Fitting a Helical Minibinder to an Aha1-like Domain

A surface that mixes aromatic rings with charges of both signs poses a chemical problem. A binder must cover the nonpolar patches while offering partners to any polar groups it takes away from water. Here that surface, formed largely of strands, belongs to a teleost fish protein containing an activator of Hsp90 ATPase (AHSA1-like) N-terminal domain. The structures are all models, so every effect on binding should be read as a prediction.

Target sequence: MAKWGEGDPRWIVEERADATNVNNWHWTERDATNWSSDKLKELLLGVRVEGGEGVCEVTEVDKLEGEASINNRKGKLIFFYEWNIKATWTGTSKTGIKYKGNVEIPNLSDENDMDDLDISASLSKDEPDTPLLALMRKEGVQAVRSALGGYLGHLKTVSQLDSEKD

Starting binder sequence: MEELKRYLEELKEKVKEIGHPKLDYLFDDLERDVEYFLRNEGSEDYEEEYEELMESMPFLKRIVKRIERRQERRRKRKKLKQ

Structure prediction before any mutation:
Amino acid sequence: MAKWGEGDPRWIVEERADATNVNNWHWTERDATNWSSDKLKELLLGVRVEGGEGVCEVTEVDKLEGEASINNRKGKLIFFYEWNIKATWTGTSKTGIKYKGNVEIPNLSDENDMDDLDISASLSKDEPDTPLLALMRKEGVQAVRSALGGYLGHLKTVSQLDSEKD
Amino acid sequence: MEELKRYLEELKEKVKEIGHPKLDYLFDDLERDVEYFLRNEGSEDYEEEYEELMESMPFLKRIVKRIERRQERRRKRKKLKQ
């Protein structure tokens, strides 16, 4: 610091980043695994689609295994994550009959485009066939894909809010 | 000086083996900073710059280790499907 006016007249603007001629090579890392786990559960449990066949919704997240981290290098945020997810969906027909199945997302990863994300829906073992499965595979899977796309937006937002605590 | 270069070379081999685009990006950025530092040995901020670069290496190493665990999990899932 020039420094005094610690050696400089007061009207000279002191550049704090350049006071030492230090390049901004700062690197920080934040573990986002627990936050991500909670957020992904919240987003998935909000999935509900309705059609002529009835209603399908995600009612439980059975497996959520993975990790997430946020690296800040020179002010640039780089997100690393991989998740293996299994959830339960429930279908309710127009006549009130309930059906149960699974949604699987084996590889939600920073290496994949959301459009390429593998999402599958199935009926639970021994469930009788139902047109609700087709509704879930069409509209339900798309809603799941949209919800998971929201995860990245939330991750970016929370990382930017917390950067000021450093 | 030899410590910084050696650390970078060790990380380079692991980064190439993995082949992850975000990891490649971070390694290339760190490599450029090291090369800049080595060209400017007379810098007024030499000691601080050296320390910042040495402090950056563990961050990259942790990312490498994290992605190695990811790849191991994928191999285990693939075996279970077979």
């Amino acid at each position: 610091m020039a420094k005094w006016g610690e050696g400089d007249p007061r009207w000279i603007v002191e550049e704090r980043a350049d006071a030492t001629n230090v390049n901004n090579w700062h690197w920080t890392e934040r573990d986002a695994t627990n936050w991500s786990s909670d957020k992904l559960k919240e987003l998935l449990l909000g999935v509900r689609v309705e059609g002529g066949e009835g209603v399908c919704e995600v009612t439980e997240v059975d497996k959520l295994e993975g990790e997430a981290s946020i690296n800040n290098r020179k002010g640039k945020l780089i997100f690393f994550y991989e998740w293996n997810i299994k959830a339960t969906w429930t279908g309710t027909s127009k006549t009130g009959i309930k059906y149960k199945g699974n949604v699987e997302i084996p590889n939600l990863s920073d290496e994949n485009d959301m459009d390429d994300l593998d999402i599958s829906a199935s009926l639970s073992k021994d469930e009788p066939d139902t047109p609700l499965l087709a509704l879930m595979r069409k509209e339900g899977v798309q809603a799941v894909r949209s919800a998971l796309g929201g995860y990245l937006g939330h991750l970016k937002t929370v990382s930017q809010l917390d950067s000021e605590k450093d | 000086m030899e410590e910084l270069k050696r650390y970078l070379e060790e990380l380079k081999e692991k980064v190439k083996e993995i082949g992850h685009p975000k990891l490649d990006y971070l390694f290339d950025d760190l490599e450029r900073d090291v090369e800049y530092f080595l060209r400017n040995e007379g810098s007024e901020d030499y000691e601080e710059e050296y320390e910042e670069l040495m402090e950056s290496m563990p961050f990259l190493k942790r990312i490498v280790k994290r992605i190695e665990r990811r790849q191991e999990r994928r191999r285990k899932r693939k075996k279970l499907k077979q």

The 82-residue binder meets the target mainly through its second and third helices. All substitutions are in the binder, and each design is made from and compared with the running best, initially the starting sequence.

The first design changes glutamate 52 to arginine and arginine 74 to glutamate, and is predicted to bind more weakly. Position 52 lies against the target's Trp25 with either side chain. Position 74, farther along the third helix, gives up salt bridges to the target's Glu82 and Glu111 and a hydrogen bond to Ser109. An acid facing acids is a plausible cause, though the substitutions are not separated.

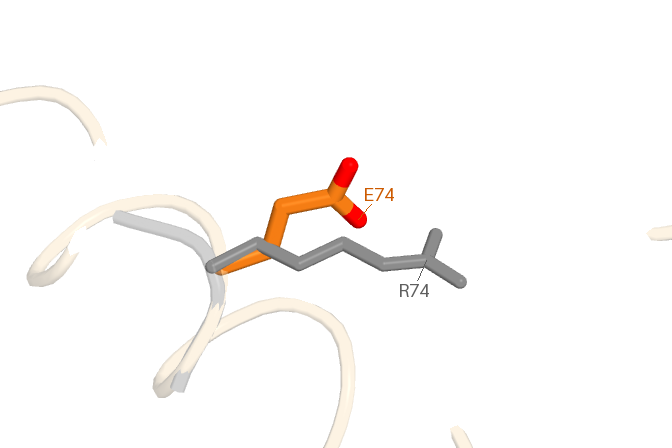
Arginine 74 to glutamate, with the old side chain gray and the new one orange; target residues, blue in the close-ups, are too distant to appear here. Only one of the repeated predictions is pictured each time, with dashes for its possible hydrogen bonds; the text follows the consensus of the predictions, so the two can differ.

Changing aspartate 29 to tyrosine and arginine 69 to histidine gives a predicted loss. Asp29, in the second helix, pairs with the target's Arg73 and Lys74, whereas tyrosine rests against its Lys76. His69 fails to keep the arginine's salt bridge to the target's Glu67. Either missing charge could be responsible.

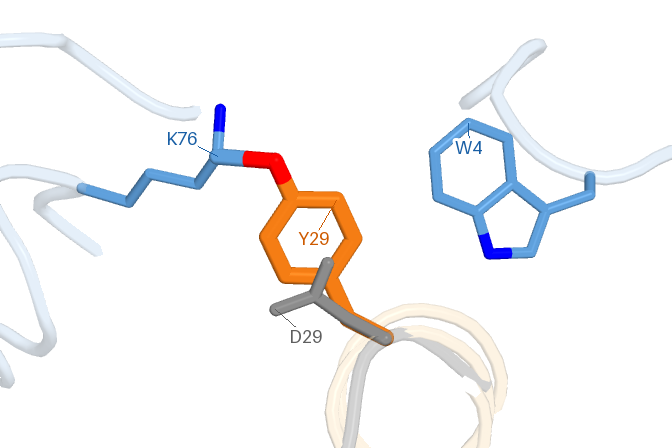
Aspartate 29 to tyrosine, with target Trp4 and Lys76.

Arginine 66 to leucine, in the third helix, is predicted to strengthen binding. The arginine forms salt bridges with the target's Glu29 and Glu67. Leucine surrenders these, stays against Glu67 and reaches the target's Phe80, while the binder's Lys22 gains a salt bridge to target Asp110. Covering an aromatic ring may be worth more here than exposed ion pairs. This design becomes the running best.

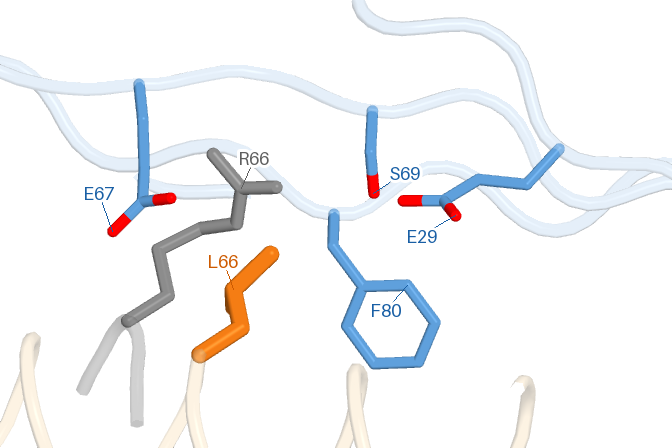
Arginine 66 to leucine, with target Glu29, Glu67, Ser69 and Phe80.

Tyrosine 36 to phenylalanine leaves predicted binding about the same. This second-helix ring goes from packing against the target's Trp25 to grazing it and Asn23, so the hydroxyl seems dispensable. The running best keeps tyrosine.

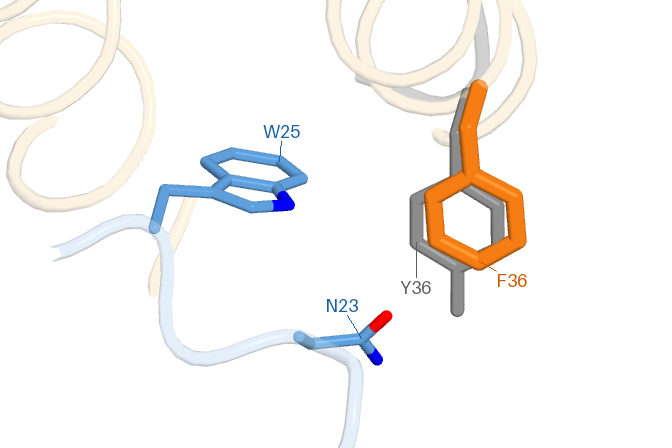
Tyrosine 36 to phenylalanine, with target Asn23 and Trp25.

With leucine 26 to phenylalanine and isoleucine 63 to proline, the binder is predicted to bind much more weakly. Leu26 sits among the target's Trp27, Arg73, Ile78 and Phe80, and Ile63 covers its Asn71 and Phe80. Both replacements lose Phe80, and the binder shifts on the target. The larger ring may fit poorly, and proline, which lacks a backbone amide hydrogen, may distort the third helix.

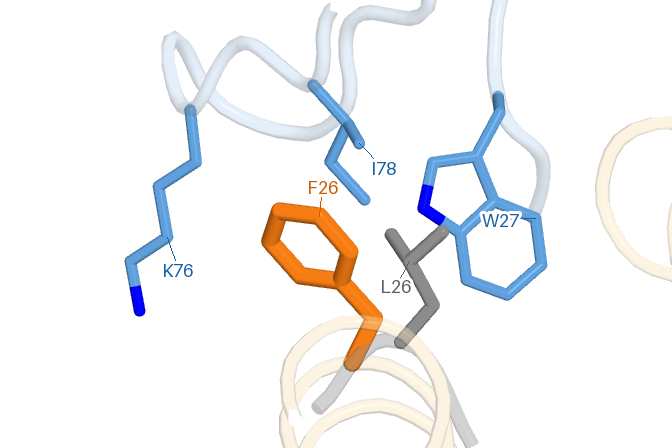
Leucine 26 to phenylalanine, with target Trp27, Lys76 and Ile78.

Lysine 22 to leucine together with isoleucine 63 to leucine produces a large predicted loss. Lys22, early in the second helix, lays its hydrocarbon stem against the target's Trp11, Ile78 and Phe80, hydrogen bonds to the Phe79 backbone and pairs with Asp110. Leucine offers only nonpolar contact, with target Trp11, Ile12 and Ile78. Leu63 trades the target's Asn71 and Phe80 for Trp27, so altered shape may add to the cost.

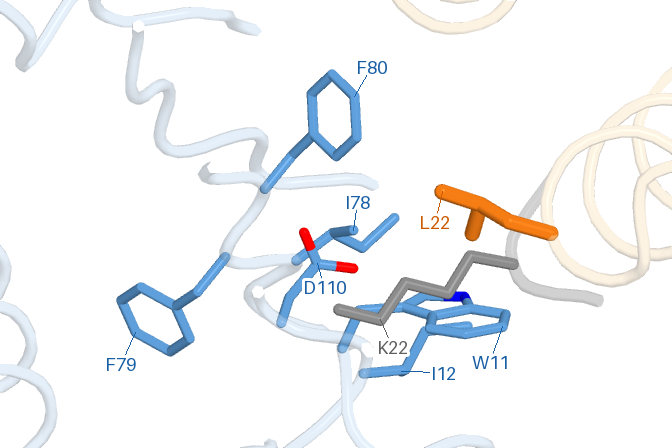
Lysine 22 to leucine, with target Trp11, Ile12, Ile78, Phe79, Phe80 and Asp110.

Proline 21 to tyrosine and lysine 22 to methionine are together predicted to weaken binding. Where proline only brushes the target's Trp11, tyrosine hydrogen bonds to the target backbone at Asp110. Methionine keeps the target's Trp11 and Phe80, but it cannot supply lysine's hydrogen bond or salt bridge, which may outweigh the new bond.

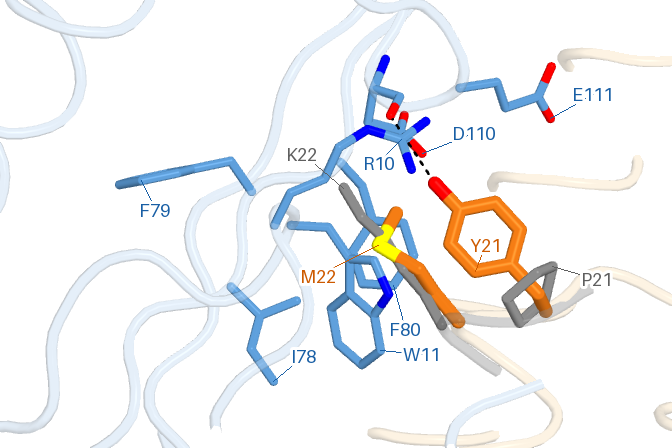
Lysine 22 to methionine and proline 21 to tyrosine, with target residues including Trp11, Phe80 and Asp110.

The design combining aspartate 24 to isoleucine with aspartate 33 to tryptophan is predicted to bind far more weakly. Position 24 has no stable contact in either form. Asp33, in the second helix, hydrogen bonds to the target's Trp25 and pairs with its Arg73 and Lys74, while tryptophan merely lies against Trp25 and Arg73. Bulk in place of a small polar group is the likelier explanation.

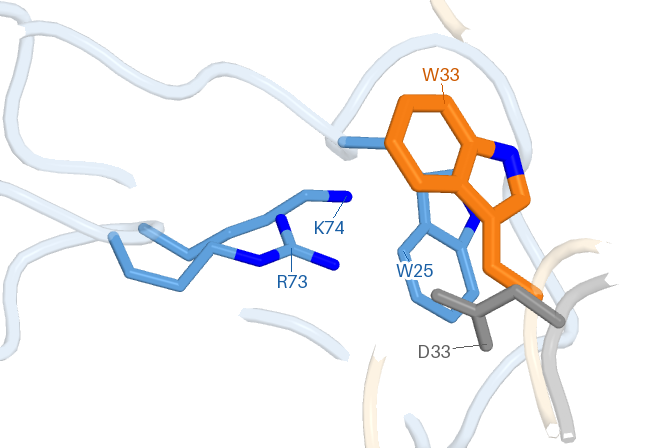
Aspartate 33 to tryptophan, with target Trp25, Arg73 and Lys74.

Serine 56 to isoleucine brings no clear predicted change. This third-helix position stays against the target's Trp27 but loses a hydrogen bond to its Arg73. The added nonpolar surface may compensate, and the substitution is not kept.

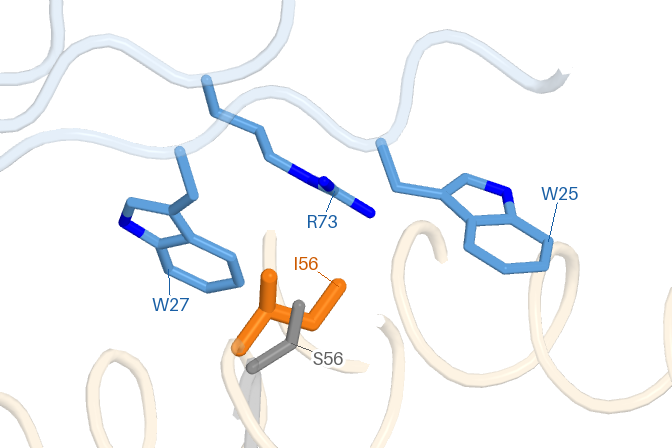
Serine 56 to isoleucine, with target Trp25, Trp27 and Arg73.

Lysine 22 to tyrosine, made alone, is predicted to weaken binding. Of the lysine's target partners, the ring retains only Phe80. As with leucine and methionine, the bonds to the target's Phe79 backbone and Asp110 disappear, which suggests that the charged tip matters.

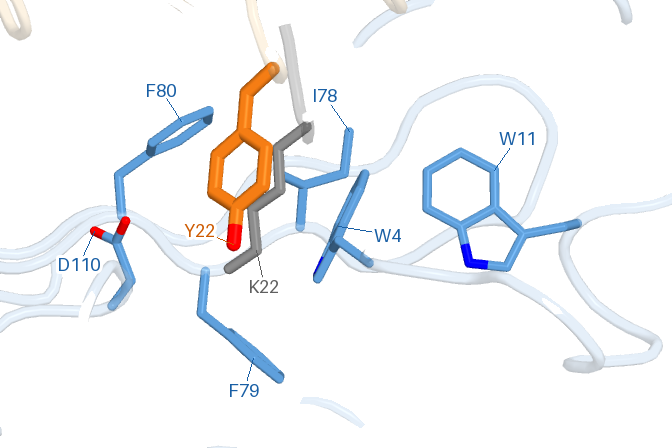
Lysine 22 to tyrosine, with target residues including Phe79, Phe80 and Asp110.

After aspartate 33 to serine and aspartate 45 to leucine, predicted binding is essentially unchanged, and the running best stands. Serine remains against the target's Trp25 and replaces the salt bridges to its Arg73 and Lys74 with hydrogen bonds. Loop position 45 loses only a glancing contact with target Val22. Position 33 thus appears able to do without charge if it stays small and polar.

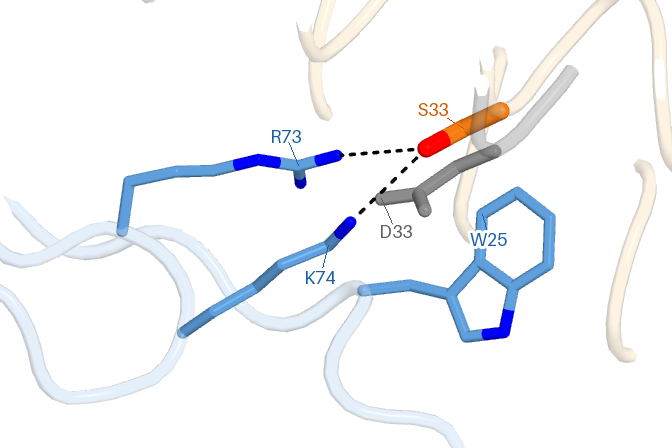
Aspartate 33 to serine, with target Trp25, Arg73 and Lys74.

A large predicted loss follows lysine 22 to glutamate combined with arginine 70 to glutamate. Both original residues pair with the target's Asp110, and Arg70, in the third helix, also pairs with its Glu111 and hydrogen bonds to its Tyr81 backbone. Repulsion from this acidic loop is a reasonable inference, but the modeled placement is too uncertain to assign new contacts.

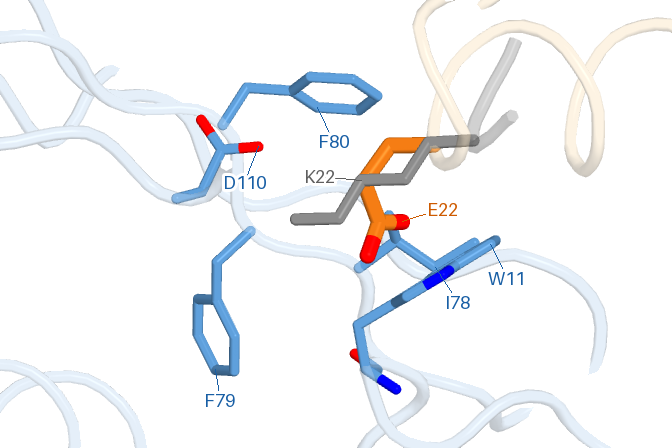
Lysine 22 to glutamate, overlaid on the earlier pose, with target Trp11, Ile78, Phe79, Phe80 and Asp110.

With serine 56 to asparagine and valine 64 to isoleucine, the binder is predicted to bind more tightly. Asn56 stays against the target's Trp27 and hydrogen bonds to its Trp25 backbone, where serine bonded to its Arg73. Position 64 has no lasting target contact before or after, though it could affect packing within the binder. The credit cannot be divided, and both substitutions enter the running best.

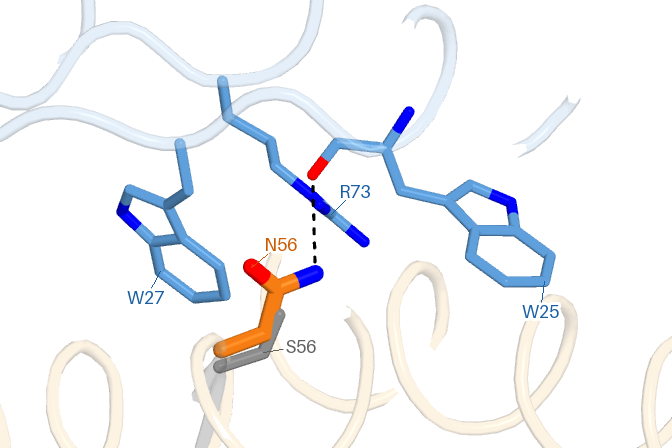
Serine 56 to asparagine, with target Trp25, Trp27 and Arg73.

Glutamine 71 to histidine is predicted to make little difference and is not retained. Neither side chain engages the target from this third-helix position.

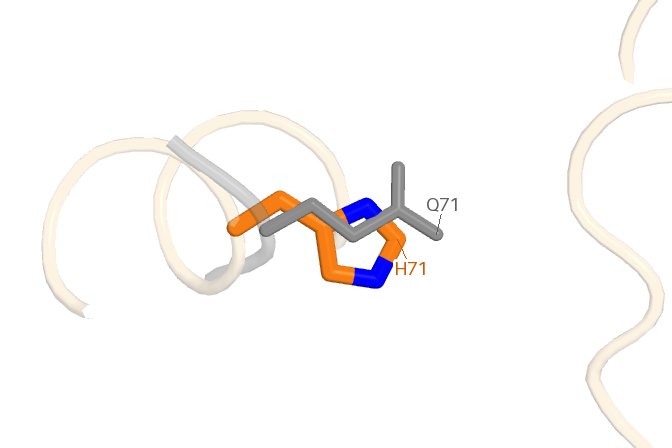
Glutamine 71 to histidine, with no target residue near enough to show.

Tyrosine 36 to tryptophan leaves predicted binding much as it was. Tyrosine now only skims the target's Asn21 and Trp25, while the larger ring settles against its Thr20 and Trp25. More contact evidently need not help, and tyrosine stays.

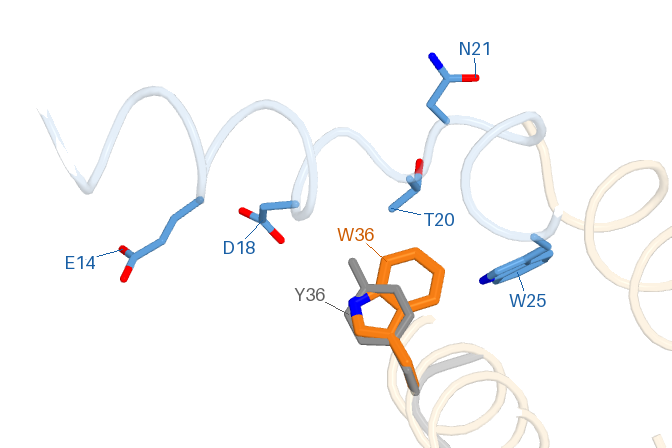
Tyrosine 36 to tryptophan, with target residues including Thr20, Asn21 and Trp25.

Glutamate 44 to proline with glutamate 52 to isoleucine is about neutral for predicted binding. Loop position 44 stays clear of the target, and Ile52 lies more fully against target Trp25 than glutamate does, to no apparent benefit. Neither is carried forward.

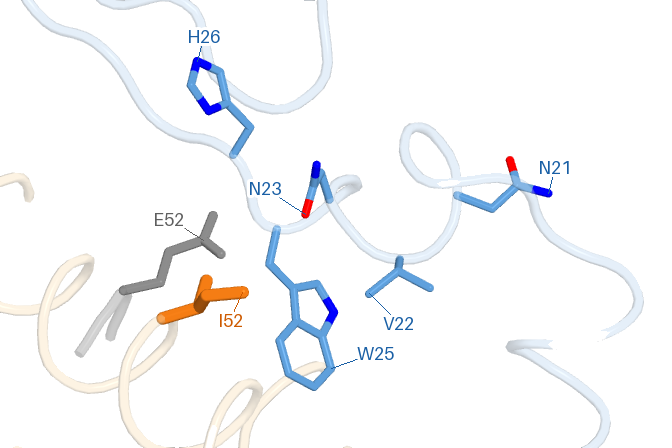
Glutamate 52 to isoleucine, with target residues including Asn23, Trp25 and His26.

Tyrosine 7 to arginine and arginine 70 to phenylalanine are predicted to weaken binding greatly. Position 7, in the first helix, has no stable target contact, although it could influence the fold. Phe70 reaches the target's Phe80 but abandons the bonds to its Tyr81 backbone, Asp110 and Glu111. The binder shifts, and its Lys22 also loses its polar bonds, suggesting that Arg70 helps hold the interface in register.

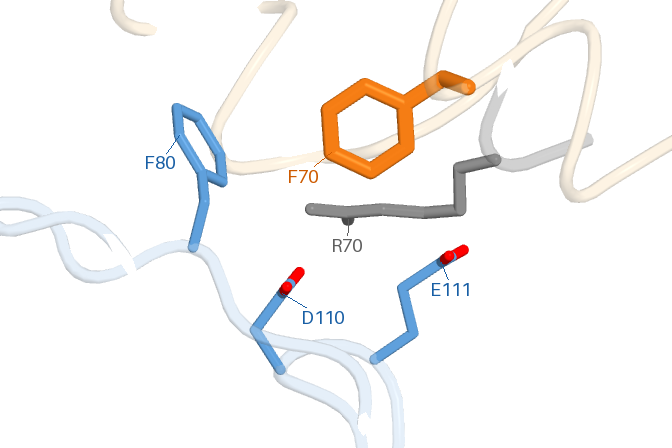
Arginine 70 to phenylalanine, with target Phe80, Asp110 and Glu111.

Glutamate 52 to asparagine with arginine 77 to asparagine gives a predicted loss. Position 52 remains marginal to the target's Trp25, and position 77, late in the third helix, largely withdraws from its Asn84. These small contact changes do not readily explain the result.

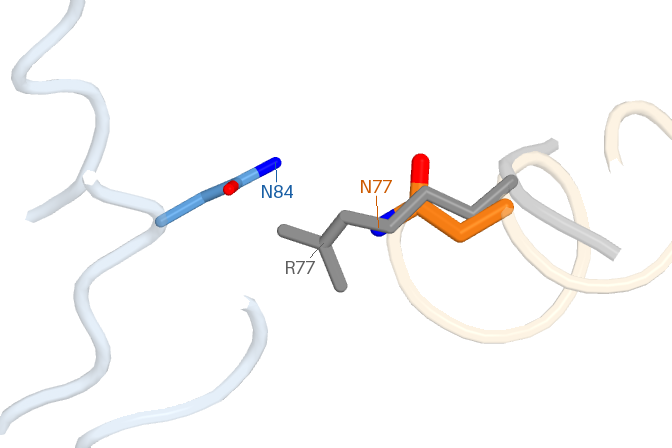
Arginine 77 to asparagine, with target Asn84.

The best design overall carries arginine 66 to leucine, serine 56 to asparagine and valine 64 to isoleucine. It is predicted to bind more tightly than the starting binder, and its interface is modeled with confidence.

Final binder sequence: MEELKRYLEELKEKVKEIGHPKLDYLFDDLERDVEYFLRNEGSEDYEEEYEELMENMPFLKRIIKLIERRQERRRKRKKLKQ

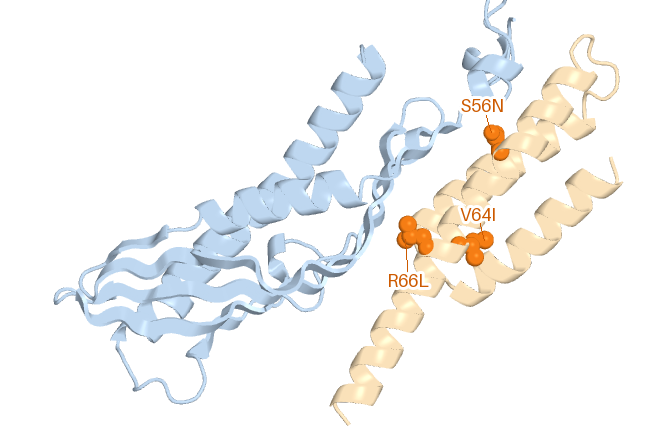
The final complex, with the target pale blue, the binder pale orange and the substituted side chains as orange spheres.

The predictions favor aliphatic side chains around the target's Phe80, namely binder Leu26, Ile63 and Leu66, with Leu26 also joining Phe59 and Leu60 against the target's Trp27. Beside this core they favor positive charge toward the target's acidic loop, from binder Lys22, Arg70 and Arg74. Toward the target's Arg73 and Lys74, they favor aspartate at binder position 29 and a small polar residue at 33. Asn56, bonded to the target backbone, is favored in company with Ile64. Only the preferences for Lys22 and Leu66 rest on single substitutions, so the others are less certain.

Binder positions 36 and 71 appear tolerant, and extra packing at the margin of the target's Trp25 brings no clear predicted gain. The predictions argue against neutralizing or reversing the binder's charges at 22, 70 and 74, placing bulky rings at 26, 29 or 33, and putting proline or leucine at 63.